A phenylalanine lies in the strands at the heart of this site on TcdA, toxin A of Clostridioides difficile, among glycines and other hydrophobic side chains. The design matched against it was a helical minibinder of 90 residues. All structures and outcomes described here were computed, and none rests on a binding measurement.

Target sequence: MHHHHHHTGWVTIDGRRYYFEPNTAIGANGYKIIDNKNFYFRNGLPQIGVFKGPNGFEYFAPANTDANNIDGQAIRYQNRFLHLLGNIYYFGNNSKAVTGWQTINGNMYYFMPDTAMAAAGGLFEIDGVIYFFGVDGVKAPGIY

Starting binder sequence: GDAEEFARLERRYERLARRVDGSSDDTDEDDLVALAAELLDNFESLVRLYLRLKRKGASAETLETVNDVIQRNFNAYSETKGRIRRRRAR

Predicted structure:
């Protein structure tokens, strides 16, 4: 008779769902696909936010953001802005966050390649040129 | 000096912002275009001041103060440009 088991798979601890790797029982880290659902883990805990997967930046969303998704599941998120924790992202038709220079609804933006976050709220130097971006990420006319 | 220049540019922004508040999508297009041009001119002067202060080693607090006015000026400019765009789409 076993008194203890290693945690494997999805386990609820103190009201939070963790995922432990089946073969090692170590909390999952990084990008993982579980039952055809994409997650980004830190020490077994699915993270909410915009994180880079193998095919680009995805939105790992709170539960029930798109139909019946579970907490931290990457969701379909198309042709729209996301404002999250003071950062601005834009997702194209493929549900990946865009990077680099983008024109969206007649306004120019710069989404940083490493994070997909829009340059916003001040002056930014990009490839040796200084631009101003408003708090909404919109580039002002001109350069400095 | 730079403090006096900032005070002048901030006061000009405040006057321009009151004109923005007194405007609407129905305001004469030529008046909206002129207002946008004045806002852009003031914006550019504020940005030049910011960059000059940064070259002189101004504190982060000073630079943030100037940047806050730049942001407000740009917001007013963007609102005025939006009114022109909507008026032209009628």
């Amino acid at each position: 008779m076993h008194h203890h088991h290693h945690h494997t798979g999805w386990v609820t601890i103190d009201g939070r769902r963790y995922y432990f790797e089946p073969n090692t029982a170590i909390g999952a880290n990084g990008y993982k696909i579980i039952d055809n659902k994409n997650f980004y883990f830190r020490n077994g805990l699915p993270q909410i936010g915009v994180f880079k997967g193998p095919n680009g930046f995805e939105y790992f969303a709170p539960a029930n953001t798109d139909a019946n998704n579970i907490d931290g599941q990457a969701i379909r998120y198309q042709n729209r802005f996301l404002h999250l924790l003071g950062n601005i992202y834009y997702f194209g038709n493929n549900s990946k966050a865009v990077t680099g220079w983008q024109t969206i609804n007649g306004n120019m933006y710069y989404f940083m390649p490493d994070t997909a976050m829009a340059a916003a709220g001040g002056l930014f130097e990009i490839d040796g040129v200084i631009y101003f971006f408003g708090v909404d990420g919109v580039k002002a006319p001109g350069i400095y | 000096g730079d403090a006096e220049e900032f005070a002048r540019l901030e006061r000009r922004y405040e006057r321009l912002a009151r004109r923005v508040d007194g405007s609407s999508d129905d305001t004469d297009e030529d008046d909206l275009v002129a207002l946008a041009a004045e806002l852009l001119d003031n914006f550019e002067s504020l940005v030049r001041l910011y960059l000059r202060l940064k070259r002189k080693g101004a504190s982060a607090e000073t630079l943030e103060t100037v940047n806050d006015v730049i942001q407000r000026n740009f917001n007013a400019y963007s609102e005025t440009k939006g009114r022109i765009r909507r008026r032209r789409a009628r």

That phenylalanine was the target's Phe132. The strands also carried Gly121, Gly122, Leu123, Ile130 and Gly134, while loops supplied Val135, Ala140, Pro141 and Tyr144. Throughout, residues numbered above 120 belong to the target, and all others to the binder.

The binder began with Phe43, Val47, Tyr50 and Leu51 of helix 2 against the site, along with Asn67, Ile70, Gln71, Phe74 and Tyr77 of helix 3. Each round was built on, and compared with, the best design so far, called the template.

## Round 1: position 47

Changing valine 47 to tyrosine decreased predicted affinity sharply. Val47, on helix 2, had rested against the target's Leu123 and Tyr144, and the variant could not be placed with confidence. A large aromatic ring probably needed more room than this spot offered.

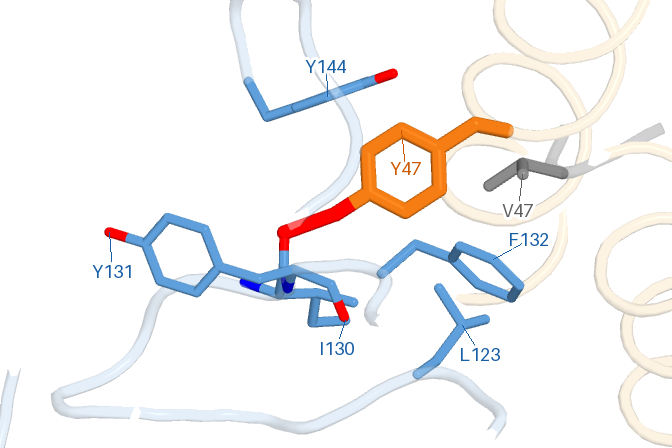
Valine 47 to tyrosine near Leu123, Phe132 and Tyr144, with the old side chain gray, the new one orange and target residues blue. Each close-up shows one of several predicted models, with close polar atoms joined by dashes; the text follows the consensus of the predictions, so the two can differ.

## Round 2: positions 41 and 44

Aspartate 41 to glutamate, together with glutamate 44 to aspartate, increased predicted affinity, and this design became the template. Position 41 made no lasting target contact in either form. Glu44 had only grazed Tyr144, whereas the shorter Asp44 lay against it and formed a hydrogen bond with it. Arg48 and Leu51 also gained contact with Tyr144, while Phe43 lost it. A better-placed carboxylate at 44 was a plausible cause, but neither helix 2 replacement was tested alone.

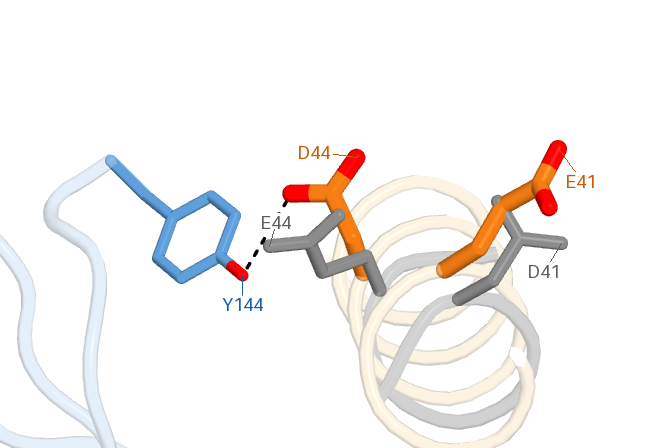
Glutamate 44 to aspartate and aspartate 41 to glutamate, shown with the target's Tyr144.

## Round 3: position 51

With leucine 51 to asparagine, predicted affinity decreased greatly. Leu51, on helix 2, had covered parts of Leu123 and Tyr144, and no reliable complex emerged without it. A shorter, polar amide was presumably a poor partner for those largely nonpolar surfaces.

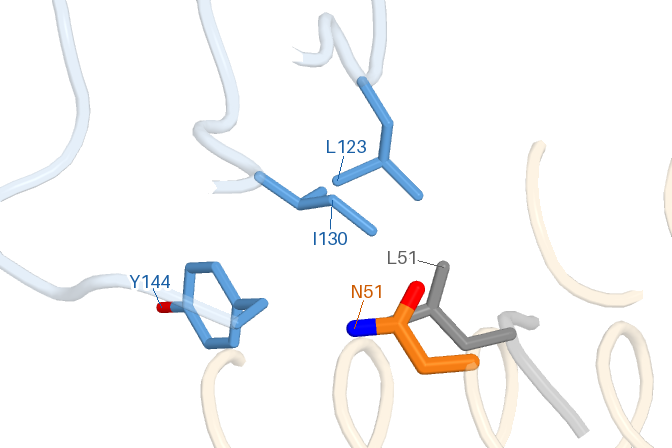
Leucine 51 to asparagine beside the target's Leu123, Ile130 and Tyr144.

## Round 4: position 31

Aspartate 31 to alanine left predicted affinity essentially unchanged, and the template was kept. Neither side chain at this helix 2 position engaged the target consistently, so the charge appeared to matter little.

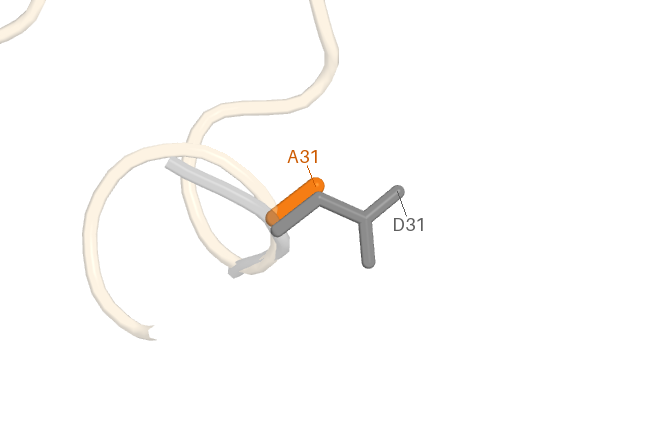
Aspartate 31 to alanine, with no target residue near enough to be drawn.

## Round 5: positions 48 and 74

Pairing arginine 48 to tyrosine with phenylalanine 74 to lysine brought a large decrease in predicted affinity. Arg48 had leaned on Tyr144, and Phe74, on helix 3, had lain over Phe132, Gly134 and Ala140. The variant's placement was uncertain. Putting a charge on that nonpolar patch was probably costly, though the tyrosine may have contributed.

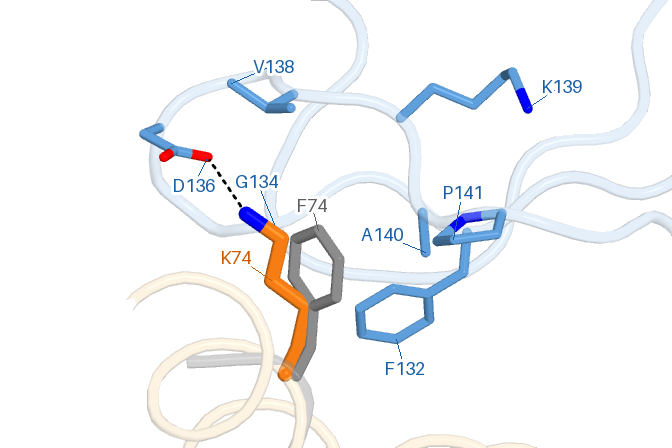
Phenylalanine 74 to lysine near the target's Phe132, Gly134, Ala140 and Pro141.

## Round 6: positions 43 and 67

Phenylalanine 43 to isoleucine and asparagine 67 to tyrosine together decreased predicted affinity steeply. Phe43 had met Phe132 and Ala140, while Asn67 only brushed Gly121, Gly122 and Phe132 in this template. No dependable binding arrangement was found. The lost ring at 43, the added bulk at 67, or both could have been responsible.

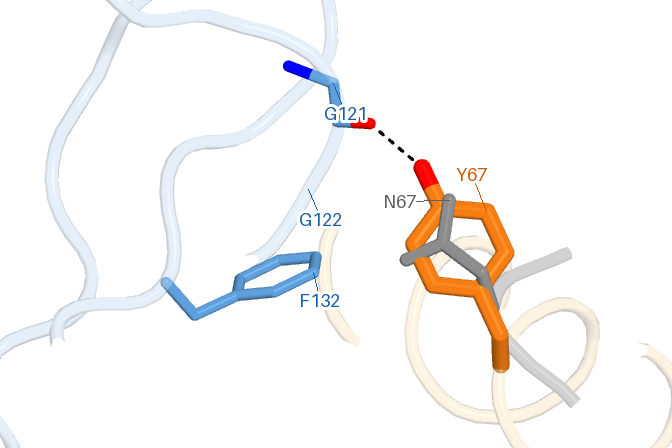
Asparagine 67 to tyrosine beside the target's Gly121, Gly122 and Phe132.

## Round 7: position 47

After valine 47 to leucine, predicted affinity decreased markedly. Leu47 kept the contacts with Leu123 and Tyr144 and reached Phe132 as well, so the contacts alone did not explain the loss. As with tyrosine, a side chain larger than valine may have disturbed a close fit.

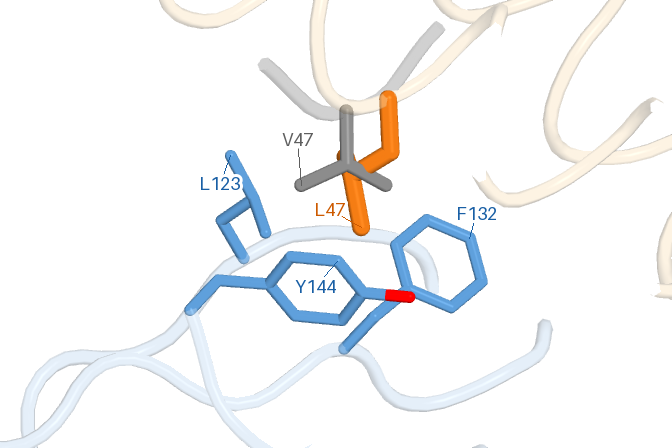
Valine 47 to leucine among the target's Leu123, Phe132 and Tyr144.

## Round 8: position 1

Glycine 1 to serine made no appreciable difference to predicted affinity and was not carried forward. This residue sat in the loop at the binder's N-terminus, without persistent target contact before or after.

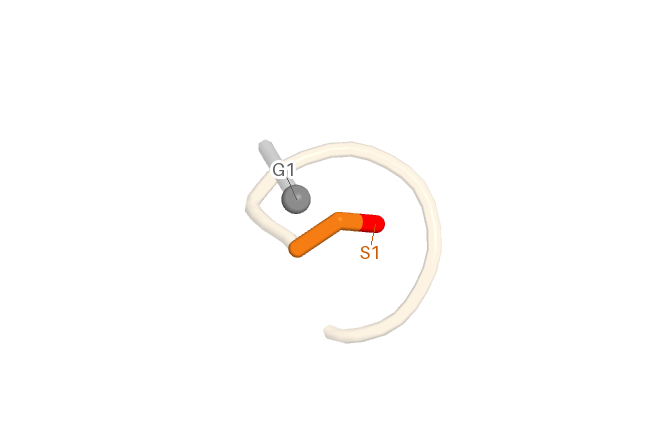
Glycine 1 to serine, too far from the target for any of its residues to appear.

## Round 9: positions 51 and 71

When leucine 51 to phenylalanine accompanied glutamine 71 to alanine, predicted affinity decreased heavily. Leu51 had bridged Leu123 and Tyr144, and Gln71, on helix 3, touched only Phe132 in this template. The variant had no trustworthy position on the target. The ring may have crowded one helix's contacts, or alanine may have left a gap under the other.

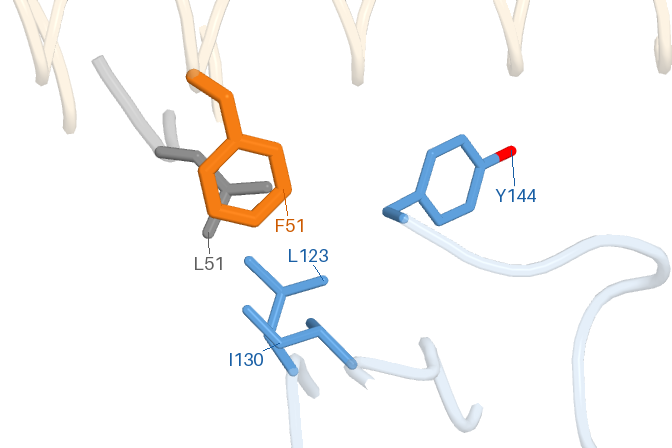
Leucine 51 to phenylalanine near the target's Leu123, Ile130 and Tyr144.

## Round 10: position 47

Valine 47 to glutamate produced a large decrease in predicted affinity. The complex could no longer be modelled reliably. Glutamate is longer than valine and also charged, so it probably suited the snug, nonpolar space by Leu123 and Tyr144 on neither count.

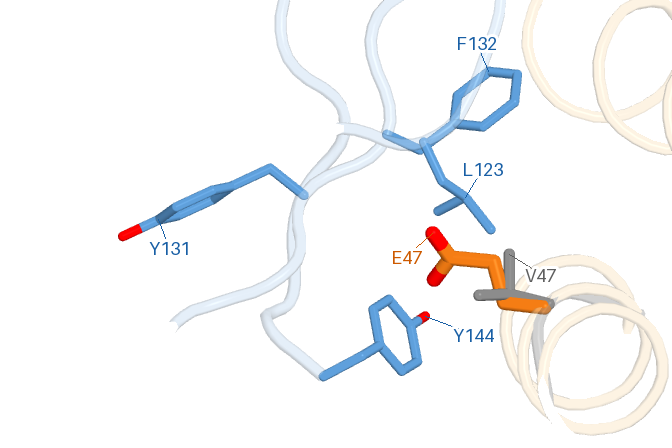
Valine 47 to glutamate, laid onto the template's pose near the target's Leu123, Phe132 and Tyr144.

## Round 11: positions 51 and 67

Combining leucine 51 to valine with asparagine 67 to glutamine decreased predicted affinity substantially. Val51 met Ile130 instead of Leu123 and Tyr144. Gln67, like Asn67, only skimmed Gly121 and Gly122, and it now brushed Leu123 rather than Phe132. The contacts lost at 51 suggested that shape mattered there as well as hydrophobicity, although the glutamine's share was unknown.

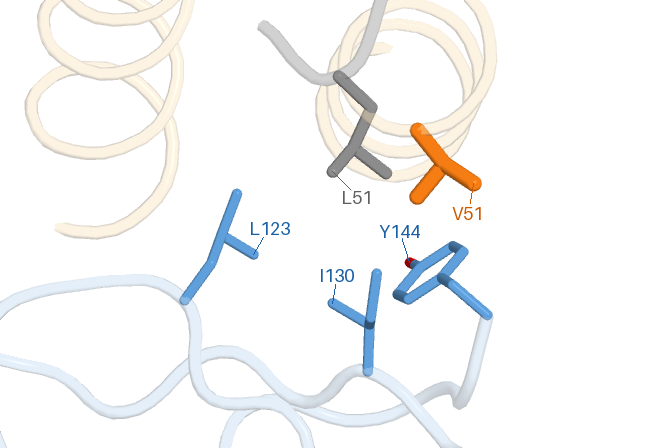
Leucine 51 to valine with the target's Leu123, Ile130 and Tyr144.

## Round 12: positions 44 and 74

The replacements aspartate 44 to serine and phenylalanine 74 to glutamine sharply decreased predicted affinity. They removed both the carboxylate that bonded to Tyr144 and the ring covering Phe132, Gly134 and Ala140, and the resulting pose was unreliable. Either loss could have accounted for the outcome.

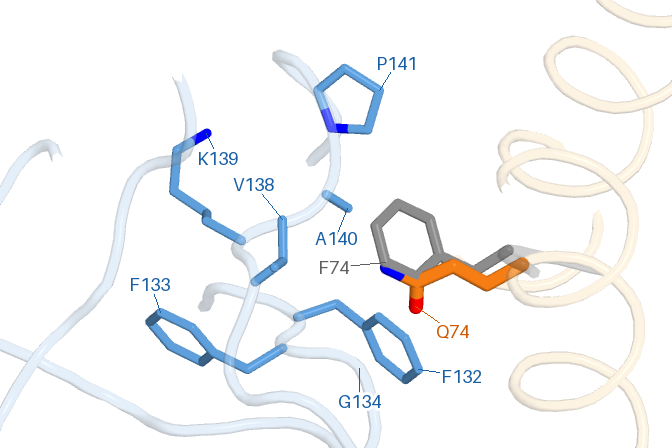
Phenylalanine 74 to glutamine near the target's Phe132, Gly134 and Ala140.

## Round 13: positions 47 and 51

With valine 47 to tyrosine plus leucine 51 to glutamate, predicted affinity decreased by a wide margin. Both original residues, a helical turn apart, had rested on Leu123 and Tyr144, and the variant found no convincing placement. Tyr47 had been enough to do this in round 1, so the pair revealed little about the glutamate.

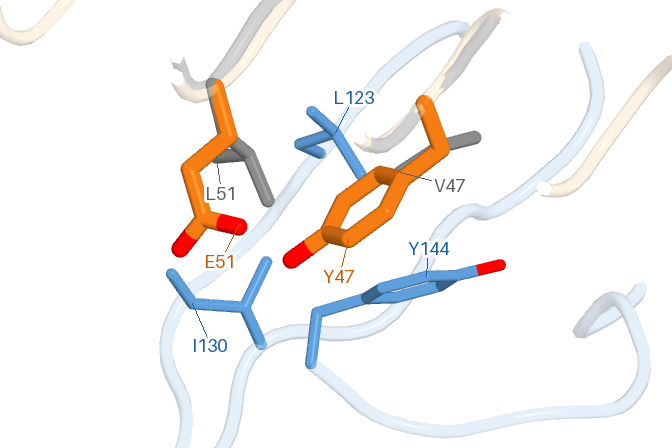
Valine 47 to tyrosine and leucine 51 to glutamate, overlaid on the template's pose by the target's Leu123, Ile130 and Tyr144.

## Round 14: position 51

On its own, leucine 51 to glutamate decreased predicted affinity greatly, again leaving the pose in doubt. Together with the asparagine result, this suggested that the surface of Leu123 and Tyr144 favored a nonpolar partner here over a polar one, charged or not.

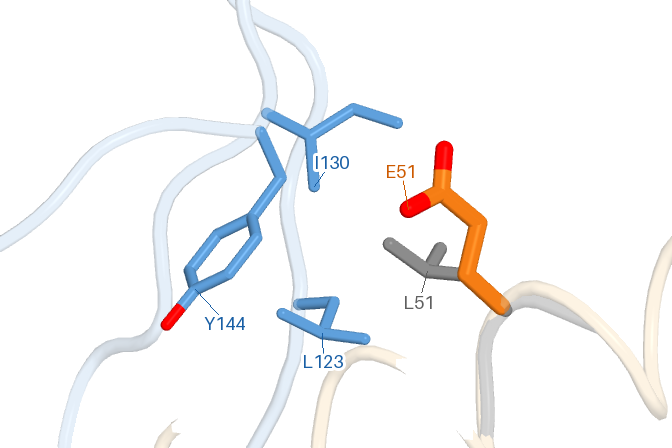
Leucine 51 to glutamate, superimposed on the template's pose near the target's Leu123, Ile130 and Tyr144.

## Round 15: position 71

Glutamine 71 to leucine increased predicted affinity, and the variant took over as the template. Where Gln71 had touched just Phe132, Leu71 fitted against Gly121, Phe132, Gly134 and Val135. Glycines leave the strand surface exposed, and leucine could probably cover it without the cost of burying an amide. In this template, Asn67 also formed a hydrogen bond to the Gly121 backbone.

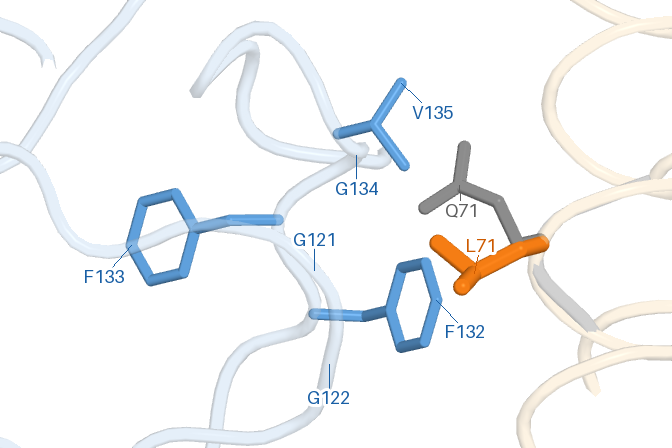
Glutamine 71 to leucine beside the target's Gly121, Phe132, Gly134 and Val135.

## Round 16: position 40

Following leucine 40 to alanine, predicted affinity decreased. Leu40, on helix 2, had rested on the ring of Pro141, whereas Ala40 made no sustained target contact. A methyl group was apparently too short to reach this loop.

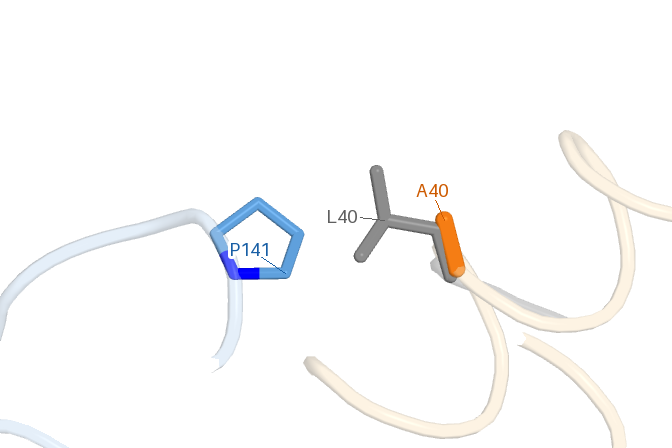
Leucine 40 to alanine next to the target's Pro141.

## Round 17: positions 67 and 71

Asparagine 67 to aspartate, made alongside leucine 71 to arginine, decreased predicted affinity. Asp67, whose carboxylate cannot donate a hydrogen bond, lost the link to the Gly121 backbone. Arg71 bonded to that backbone instead but gave up leucine's nonpolar contacts, and Val47 and Leu51 came away from Leu123. The new bond apparently did not make up for these combined losses.

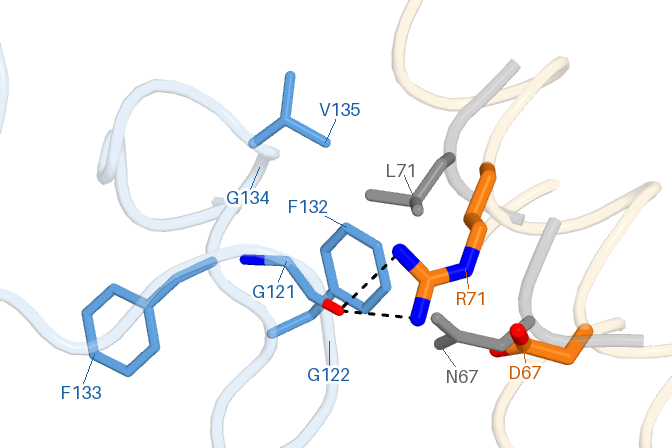
Leucine 71 to arginine and asparagine 67 to aspartate near the target's Gly121, Phe132, Gly134 and Val135.

## Round 18: positions 71 and 74

Leucine 71 to glutamate with phenylalanine 74 to tyrosine gave a large decrease in predicted affinity. Tyr74 retained the contacts with Phe132, Gly134 and Ala140 and added a hydrogen bond to the Val138 backbone, but Glu71 scarcely reached Gly121 and Phe132. Val47 and Leu51 lost Leu123, and Asn67 lost its bond to Gly121. A charge on the patch leucine had covered seemed the likelier cause, though tyrosine was never tried alone.

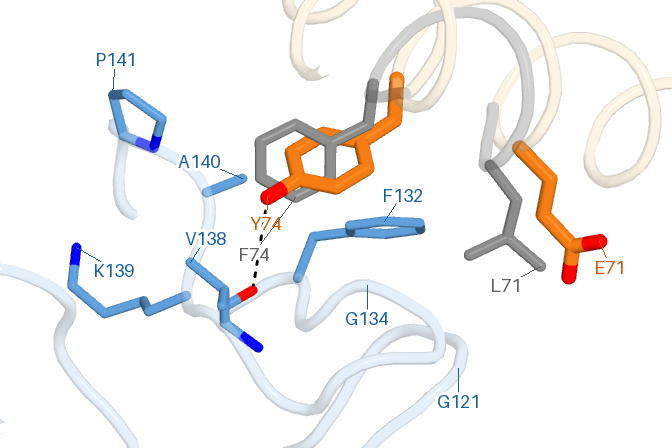
Phenylalanine 74 to tyrosine and leucine 71 to glutamate near the target's Gly121, Phe132, Val138 and Ala140.

## The final design and the site's preferences

The best design overall came from round 15 and carried aspartate 41 to glutamate, glutamate 44 to aspartate and glutamine 71 to leucine. Its interface was modelled with confidence, and its predicted affinity showed a large increase over the start.

Final binder sequence: GDAEEFARLERRYERLARRVDGSSDDTDEDDLVALAAELLENFDSLVRLYLRLKRKGASAETLETVNDVILRNFNAYSETKGRIRRRRAR

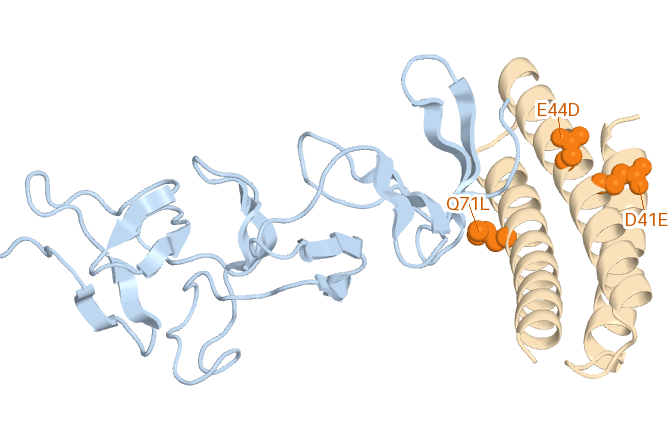
The final complex, with the target pale blue, the binder pale orange and side chains that differ from the start as orange spheres.

On helix 2, the predictions favored closely fitting nonpolar side chains against the target's Leu123 and Tyr144: a compact valine at 47 and leucine at 51. Position 40 did better with leucine, which reached Pro141, than with alanine. Asp44 offered Tyr144 a hydrogen bond, with Arg48 alongside, although neither was tested separately.

Around Phe132, the predictions favored leucine at 71, covering the glycine-rich surface. They also supported keeping aromatic rings at 43 and 74 and an amide at 67 for the Gly121 backbone, though that evidence came only from paired replacements. Tyr50, Ile70 and Tyr77 contacted Leu123, Phe132 and Pro141 respectively, but were never varied.

The predictions argued against extra bulk or charge at 47, polar side chains at 51 and, less directly, charges at 71 and 74. At this site they favored well-fitted hydrophobic cover, with hydrogen bonds added only where that cover stayed intact.